# Editing a minibinder against a YaiI/YqxD family protein

The starting design was a 94-residue minibinder that laid its first strand alongside a strand of its target, a YaiI/YqxD family protein from Desulfobacter.

Target sequence: MKIWVDADACPGVVKNILFRAADRTRVALAMVANHPIKIPQRNYITFFQVPGGFDEADNRILELLDKGDLVITSDIRLAAQVLEKEGHALNPRGHLYSKESIQEQIRMRAFKESLRDSGIDTGGPAAINQKNLSNFANHLNKWISNI

Starting binder: MSEKVIEIAEKLGDEILKLIKLEEEEEDDDWYEVVVGRKVEYDGKPKQMVGSVFYENGELKVKLALQDEKDGTEEVLKEMTAEEFIELVKKVRQ

In silico complex, binder last:
């Protein structure tokens, strides 16, 4: 089993948590990006470069995903597809996606988009805080324990 | 020198040279590498050519490799100093 990271949208502090977890447990970590990235020199941490453009990283991850793999993403559409392939999806802000709630989350995202289109300010995401990072690490460690 | 090493220098040369310039301006960091890749096909099998730039014992180095597209396993083709890579790119472009 492997962890896939959509690295183009992953905050550095979250990458560091992932790197430390891979060092501790030797879990395979695949970083996917459309640009050169900095990674630890480890044979269990690998890099996949994709072309620039919409959905290129998503498509590569879905193409290579095995059942039980974990995907780190803030893209709810990718998360839904990962769950359909019996993978797991974890948001960098510590939210574990579930089949039970993901359709409601998709509807809420679409509702917020329609409010912005009509001129209502819905606010942007807040900066990542220590509670977000703790939740992320807890979900990550739980997934690692179950492999 | 193998045809695959020459091909990586041809196709990724400019990207790797840019990474060398950026890394020369940083403090020595033996723990990390900066990696660039490009999808290719050899013998009907998809691969990723990989160039990475890193410090080793205070010296800036370049590693050229081929990576399996499915499992990410890496075949290192050549390791050299950054200076040797710069010369390789010059020779390839003659």
């Amino acid at each position: 089993m492997k962890i896939w990271v959509d690295a183009d949208a992953c905050p550095g502090v979250v990458k560091n948590i992932l790197f430390r977890a891979a060092d501790r447990t030797r879990v395979a970590l695949a970083m996917v990006a459309n640009h050169p990235i900095k990674i630890p020199q480890r044979n269990y941490i690998t890099f996949f470069q994709v072309p620039g453009g919409f959905d290129e990283a998503d498509n590569r991850i879905l193409e290579l995903l095995d059942k039980g793999d974990l995907v780190i993403t803030s893209d709810i559409r990718l998360a839904a597809q990962v769950l359909e392939k019996e993978g797991h999806a974890l948001n960098p802000r510590g939210h574990l996606y579930s089949k039970e709630s993901i359709q409601e989350q998709i509807r809420m995202r679409a509702f917020k988009e329609s409010l912005r289109d009509s001129g209502i300010d819905t606010g942007g995401p807040a900066a990542i805080n220590q509670k977000n990072l703790s939740n992320f690490a807890n979900h990550l460690n739980k997934w690692i324990s179950n492999i | 020198m193998s045809e695959k090493v020459i091909e990586i220098a041809e196709k990724l040369g400019d990207e790797i040279l840019k990474l060398i310039k950026l890394e020369e301006e940083e403090e020595d960091d033996d723990w990390y590498e900066v990696v660039v890749g490009r999808k290719v096909e050899y013998d009907g099998k998809p691969k990723q050519m990989v160039g990475s730039v890193f410090y080793e014992n205070g010296e800036l180095k370049v590693k050229l490799a081929l990576q399996d597209e499915k499992d990410g396993t890496e075949e290192v083709l050549k390791e050299m100093t950054a200076e040797e890579f710069i010369e390789l790119v010059k020779k390839v472009r003659q």

Binder Trp31, Glu33 and Val35 paired backbone to backbone with target Gln41, Ile39 and Ile37. Binder Tyr32 lay against target Phe19, Lys38, Ile39 and Pro40, while acidic side chains reached target Lys38 and Arg60.

All structures and binding outcomes here were computed, not measured. Each variant was built on and compared with the baseline, the best design up to that point.

## Variant 1: leucine 19 to alanine

The binder with leucine 19 changed to alanine was predicted to underperform the baseline. Leu19, in the binder's first helix, had rested against target Pro36. With alanine there was no reliable bound pose, perhaps because a methyl group is too short to fill that space.

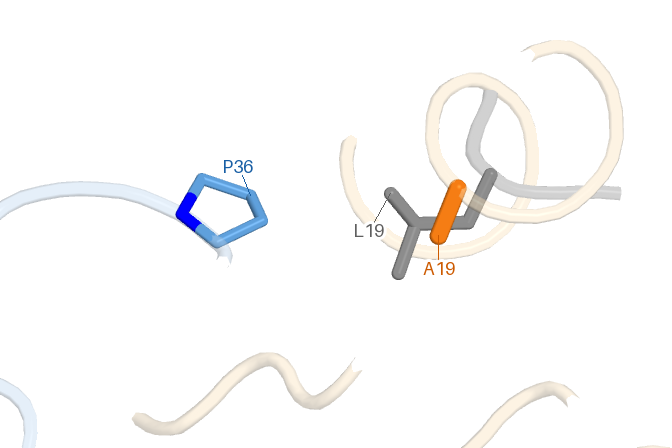
Binder leucine 19 to alanine near target Pro36, with the old side chain gray, the new one orange and target residues blue. Dashes in these pictures mark polar contacts in a single prediction; only those that persist from model to model count as bonds in the text.

## Variant 2: glutamate 33 to threonine, glutamine 67 to serine

With glutamate 33 changed to threonine and glutamine 67 to serine, predicted binding stayed about where it was. Binder Thr33 kept the backbone bond to target Ile39 and the contact with Gln41. On the third strand, Ser67 lost glutamine's hydrogen bond to the backbone of target Phe47. That bond may be dispensable, though the edits could have offset each other. Neither was kept.

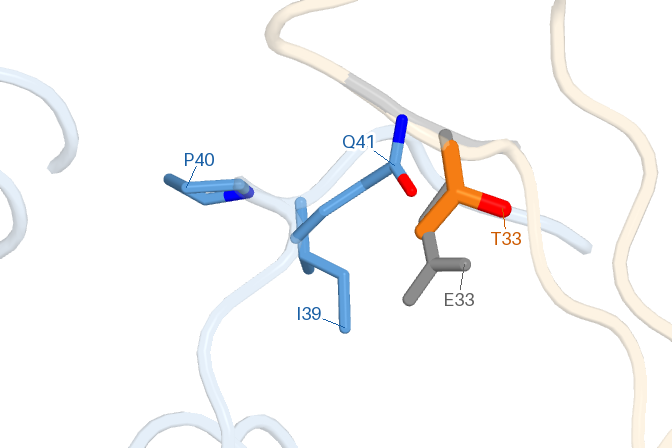
Binder glutamate 33 to threonine, with target Ile39, Pro40 and Gln41.

## Variant 3: glutamate 69 to isoleucine

Changing glutamate 69 to isoleucine enhanced predicted binding. This binder loop residue gave up a salt bridge with target Arg60 and only grazed target Phe48, Arg60 and Leu64. Such light contacts hardly explain the gain, although a nonpolar side chain may suit these partly greasy surroundings. Ile69 entered the baseline.

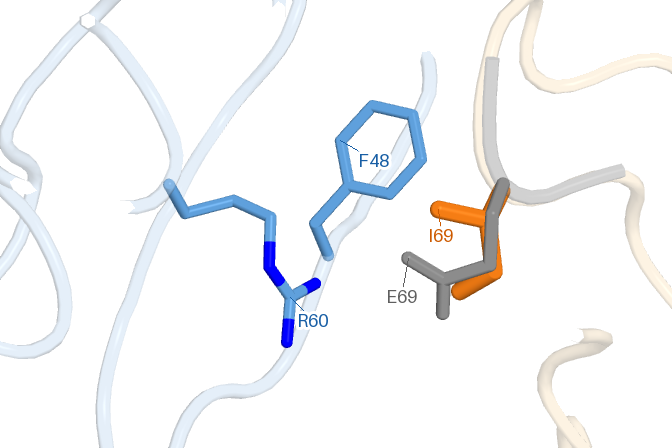
Binder glutamate 69 to isoleucine, with target Phe48 and Arg60.

## Variant 4: tryptophan 31 to lysine, glutamate 33 to phenylalanine

With tryptophan 31 changed to lysine and glutamate 33 to phenylalanine, the binder was expected to bind far less tightly. Both positions kept their backbone bonds, but Lys31 lost tryptophan's packing against target Pro40 and Arg42. Binder Phe54 also left target Gln41, while binder Gln48 and Ile69 gained contact with target Phe48. A positive charge near Arg42 and a bulky ring beside Gln41 were both plausible culprits.

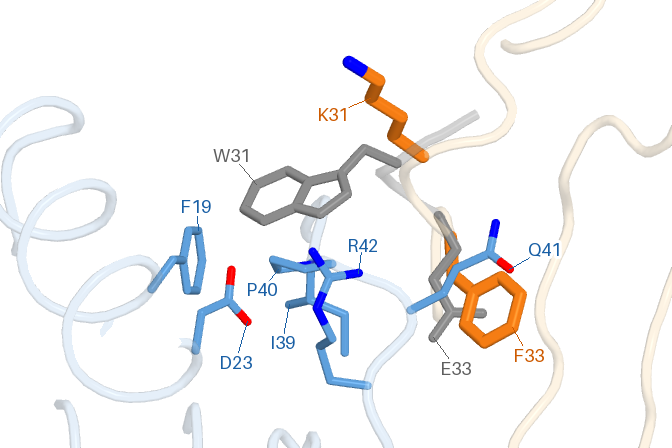
Binder tryptophan 31 to lysine and glutamate 33 to phenylalanine, with target residues including Pro40, Gln41 and Arg42.

## Variant 5: lysine 39 to arginine

Changing lysine 39 to arginine brought a predicted loss of affinity. On the binder's first strand, Lys39 already sat near the like charge of target Arg60, and arginine did too. Its larger charged group may have been harder to accommodate, but the contacts showed no clear difference.

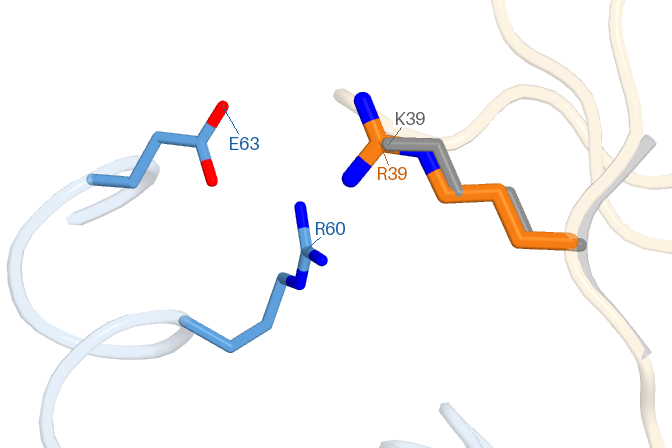
Binder lysine 39 to arginine, with target Arg60 and Glu63.

## Variant 6: lysine 70 to leucine

The form with lysine 70 changed to leucine gripped the target far less tightly in the model. This binder loop residue had only brushed target Lys2 and Leu64. Leucine still brushed Leu64, and binder Gln48 gained contact with target Phe48. These small shifts did not account for so large a drop.

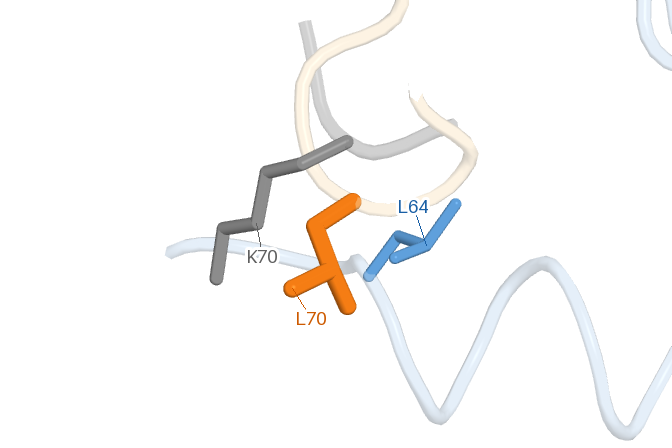
Binder lysine 70 to leucine, with target Leu64.

## Variant 7: glutamate 23 to aspartate

The binder with glutamate 23 changed to aspartate fell far short of the baseline in predicted binding. In the baseline, Glu23 reached from the first helix to form a salt bridge with target Lys38. The variant could not be placed on the target with confidence. Aspartate keeps the charge but is shorter and less comfortable in a helix, and either could have mattered.

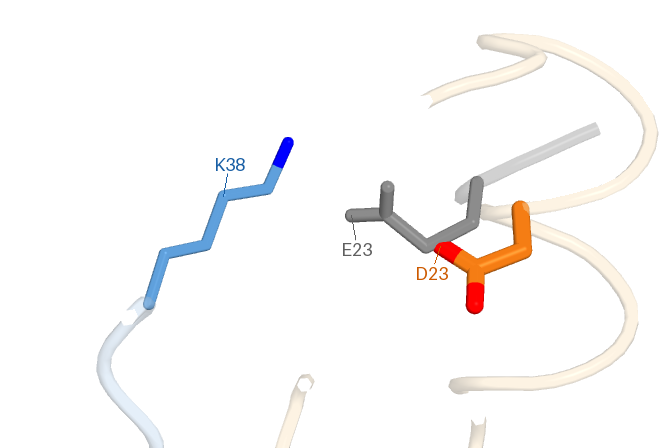
Binder glutamate 23 to aspartate, with target Lys38.

## Variant 8: leucine 19 to methionine, tyrosine 32 to lysine

When leucine 19 became methionine and tyrosine 32 became lysine, predicted binding got much worse. No trustworthy pose emerged. Binder Leu19 had touched target Pro36, while Tyr32 had covered target Phe19, Lys38, Ile39 and Pro40. Trading that broad ring for a positive charge near Lys38 looked costly, but methionine may have shared the blame.

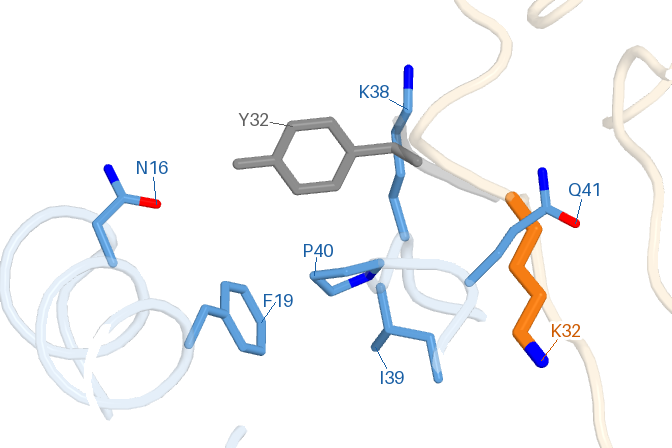
Binder tyrosine 32 to lysine, with target residues including Phe19, Lys38, Ile39 and Pro40.

## Variant 9: glutamate 15 to proline, glutamate 23 to aspartate

Changing glutamate 15 to proline and glutamate 23 to aspartate sharply diminished predicted binding. The bound arrangement was again uncertain. Binder Glu15 had no lasting target contact, though proline could disrupt its helix. Shortening Glu23, the partner of target Lys38, had already caused a large drop alone, so proline's own effect remained unknown.

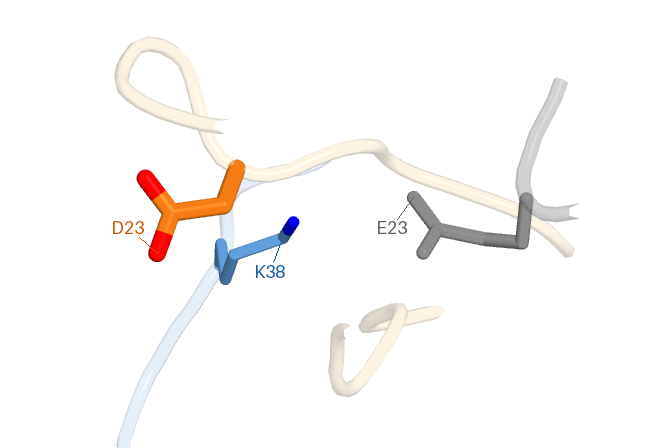
Binder glutamate 23 to aspartate near target Lys38, with the variant overlaid on the baseline's pose.

## Variant 10: valine 35 to glutamine

With valine 35 changed to glutamine, the binder was expected to bind much more weakly. Binder Val35 had bonded to the backbone of target Ile37 and nestled against target Ile37, Ile39 and Phe47. Glutamine yielded no dependable pose, probably because a long, polar side chain fits this hydrophobic patch poorly.

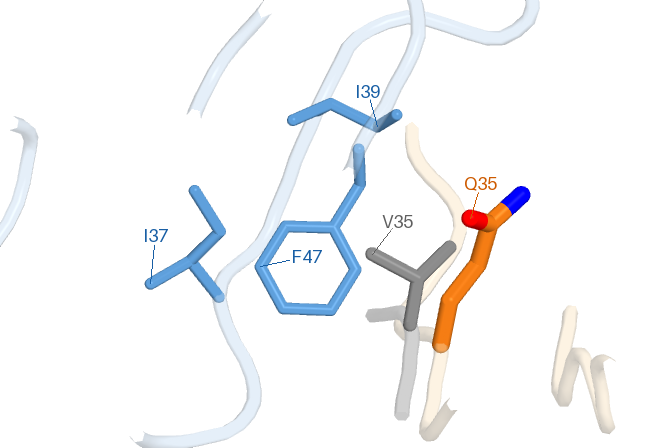
Binder valine 35 to glutamine, with target Ile37, Ile39 and Phe47.

## Variant 11: glycine 37 to asparagine

For glycine 37 to asparagine, the prediction was a loss of affinity. Asn37, on the binder's first strand, kept glycine's backbone bond to target Gln49 and added packing and hydrogen bonds with target Phe47 and Gln49. However, binder Gln48 lost its bonds to those same backbones, and binder Val35 lost contact with target Ile37. The new side chain seemed to displace an existing network.

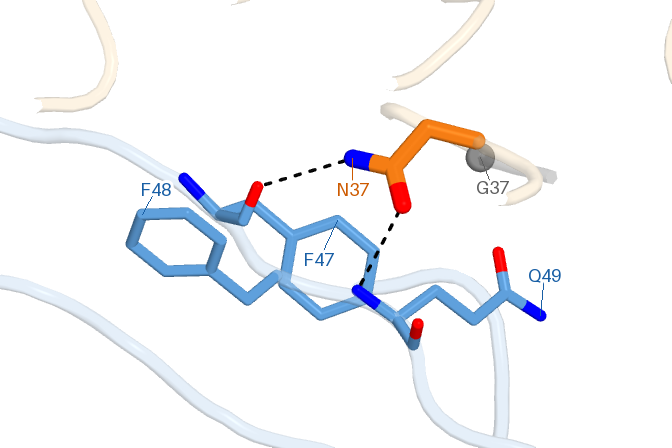
Binder glycine 37 to asparagine, with target Phe47, Phe48 and Gln49.

## Variant 12: tryptophan 31 to aspartate

The form with tryptophan 31 changed to aspartate was predicted to grip the target more tightly. In the loop before the first strand, Asp31 kept the backbone bond to target Gln41 and traded packing on target Pro40 and Arg42 for a salt bridge with Arg42. Binder Val35 lost contact with target Ile37. Complementary charge appeared to be worth more here than a large ring, and Asp31 joined the baseline.

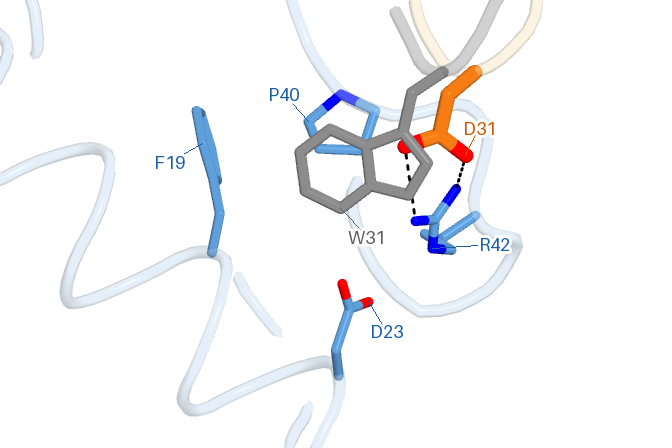
Binder tryptophan 31 to aspartate, with target residues including Pro40 and Arg42.

## Variant 13: glutamate 33 to leucine

The binder with glutamate 33 changed to leucine was predicted to underperform the baseline by a wide margin. Binder Glu33 had paired with target Ile39 and leaned on Gln41, but leucine left the pose unresolved. Together with the phenylalanine and threonine variants, this suggested that bulky hydrophobic groups fit poorly beside Gln41.

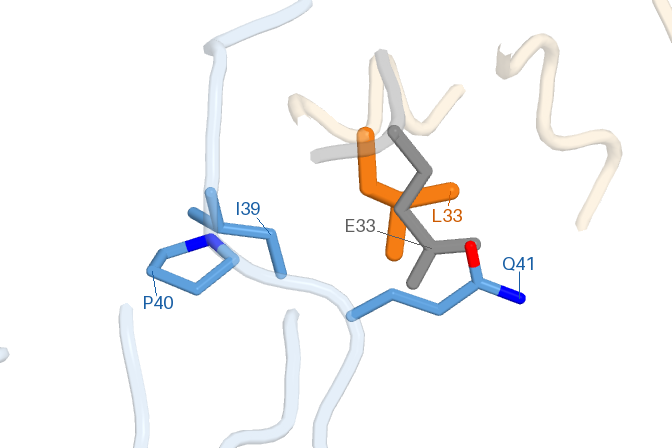
Binder glutamate 33 to leucine, with target Ile39, Pro40 and Gln41.

## Variant 14: valine 35 to isoleucine

When valine 35 became isoleucine, predicted binding got worse. Binder Ile35 kept the backbone bond to target Ile37 and the packing on target Ile39 and Phe47, so the contacts offered no explanation. With glutamine also disfavored, the site may need valine's compact size as well as its nonpolar character.

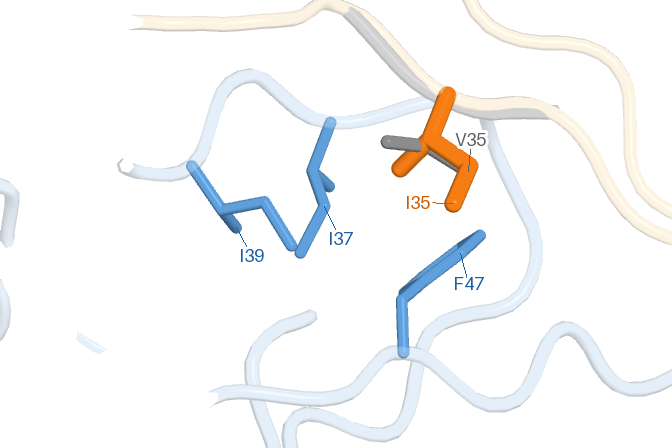
Binder valine 35 to isoleucine, with target Ile37, Ile39 and Phe47.

## Variant 15: aspartate 31 to threonine, glutamine 67 to tryptophan

Changing aspartate 31 to threonine and glutamine 67 to tryptophan greatly diminished predicted binding. Binder Thr31 kept its backbone bond but lost the salt bridge to target Arg42. Trp67 replaced a hydrogen bond to target Phe47 with packing on Thr46 and Phe47. Contacts gained elsewhere, including a salt bridge from binder Asp28 to target Lys38, did not compensate. The loss fitted a preference for acid at position 31, but neither edit was isolated.

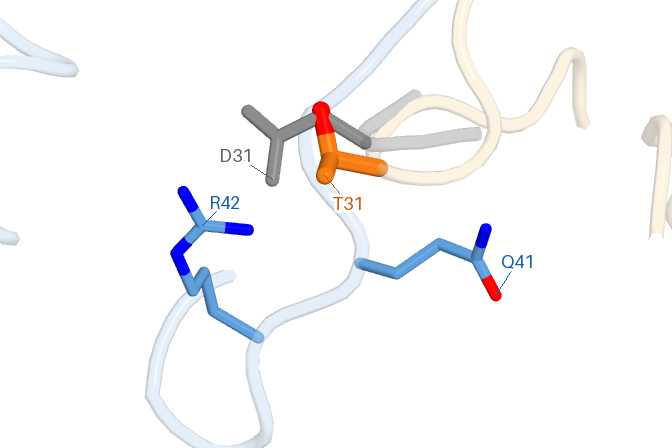
Binder aspartate 31 to threonine, with target Gln41 and Arg42.

## Variant 16: glutamate 33 to alanine, valine 34 to tyrosine

With glutamate 33 changed to alanine and valine 34 to tyrosine, the binder was expected to bind more tightly. Ala33 kept its contacts with target Ile39 and Gln41, and Tyr34, like valine, lay against target Lys38. Binder Val35 regained target Ile37 and binder Ile69 settled onto target Arg60, while binder Tyr32 lost its backbone bond to Gln41. A small residue beside Gln41 or a ring along the lysine could have helped. Both edits entered the baseline, their contributions unseparated.

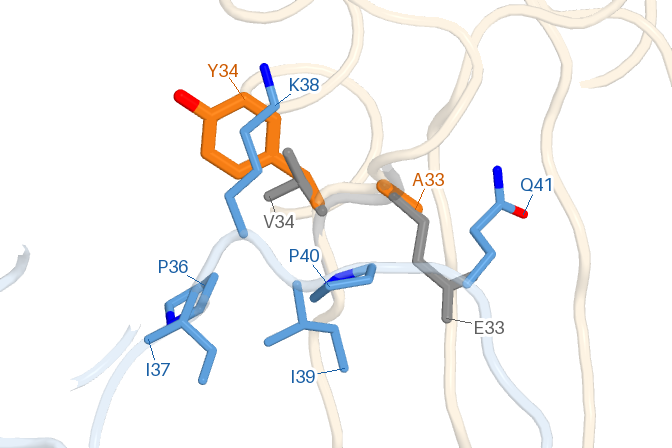
Binder glutamate 33 to alanine and valine 34 to tyrosine, with target residues Pro36 through Gln41.

## Variant 17: lysine 39 to glutamate

Changing lysine 39 to glutamate made little difference to predicted affinity. Binder Glu39 turned a like-charge pairing with target Arg60 into a salt bridge, but binder Ile69 lost its packing on Arg60 and binder Lys70 lost target Leu64. These changes may have cancelled out, and Lys39 stayed.

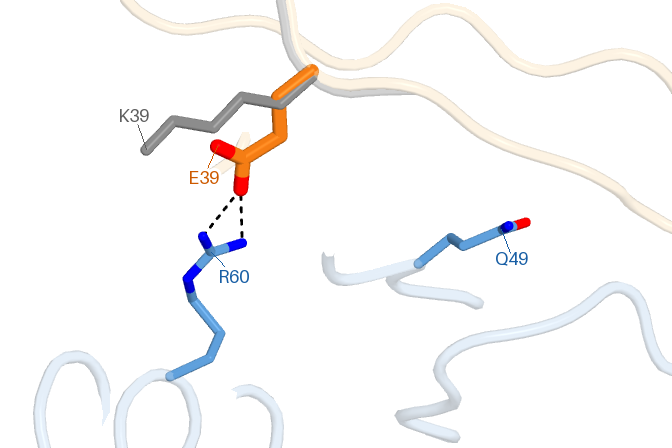
Binder lysine 39 to glutamate, with target Gln49 and Arg60.

## The final design and what the target wants

The best design was variant 16, carrying Asp31, Ala33, Tyr34 and Ile69. Its interface was modelled with confidence, and its predicted binding was far better than the starting design's.

Final binder: MSEKVIEIAEKLGDEILKLIKLEEEEEDDDDYAYVVGRKVEYDGKPKQMVGSVFYENGELKVKLALQDIKDGTEEVLKEMTAEEFIELVKKVRQ

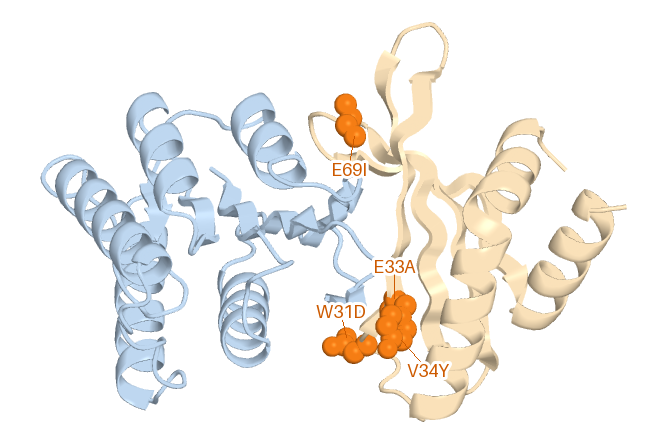
The final complex, with the target pale blue, the binder pale orange and side chains that differ from the start as orange spheres.

The predictions favored a binder that pairs its backbone with target Ile37, Ile39 and Gln41. Along that binder strand, they favored compact Val35 against the hydrophobic patch and Gly37 leaving room for Gln48. Ala33 and Tyr34 were favored as a pair. Tyr32 over target Phe19 and Leu19 on target Pro36 also looked worth preserving, although Tyr32 was never edited alone.

Around the strand, the predictions favored acids facing target Arg42 and Lys38: aspartate at binder position 31 and the longer glutamate at 23. Near target Arg60, salt bridges brought no net benefit, and nonpolar Ile69 did better than glutamate.

The binder edits to avoid, by these predictions, were bulky hydrophobes at 33, longer side chains at 35, asparagine at 37, arginine at 39, leucine at 70, and shortening Leu19 or Glu23.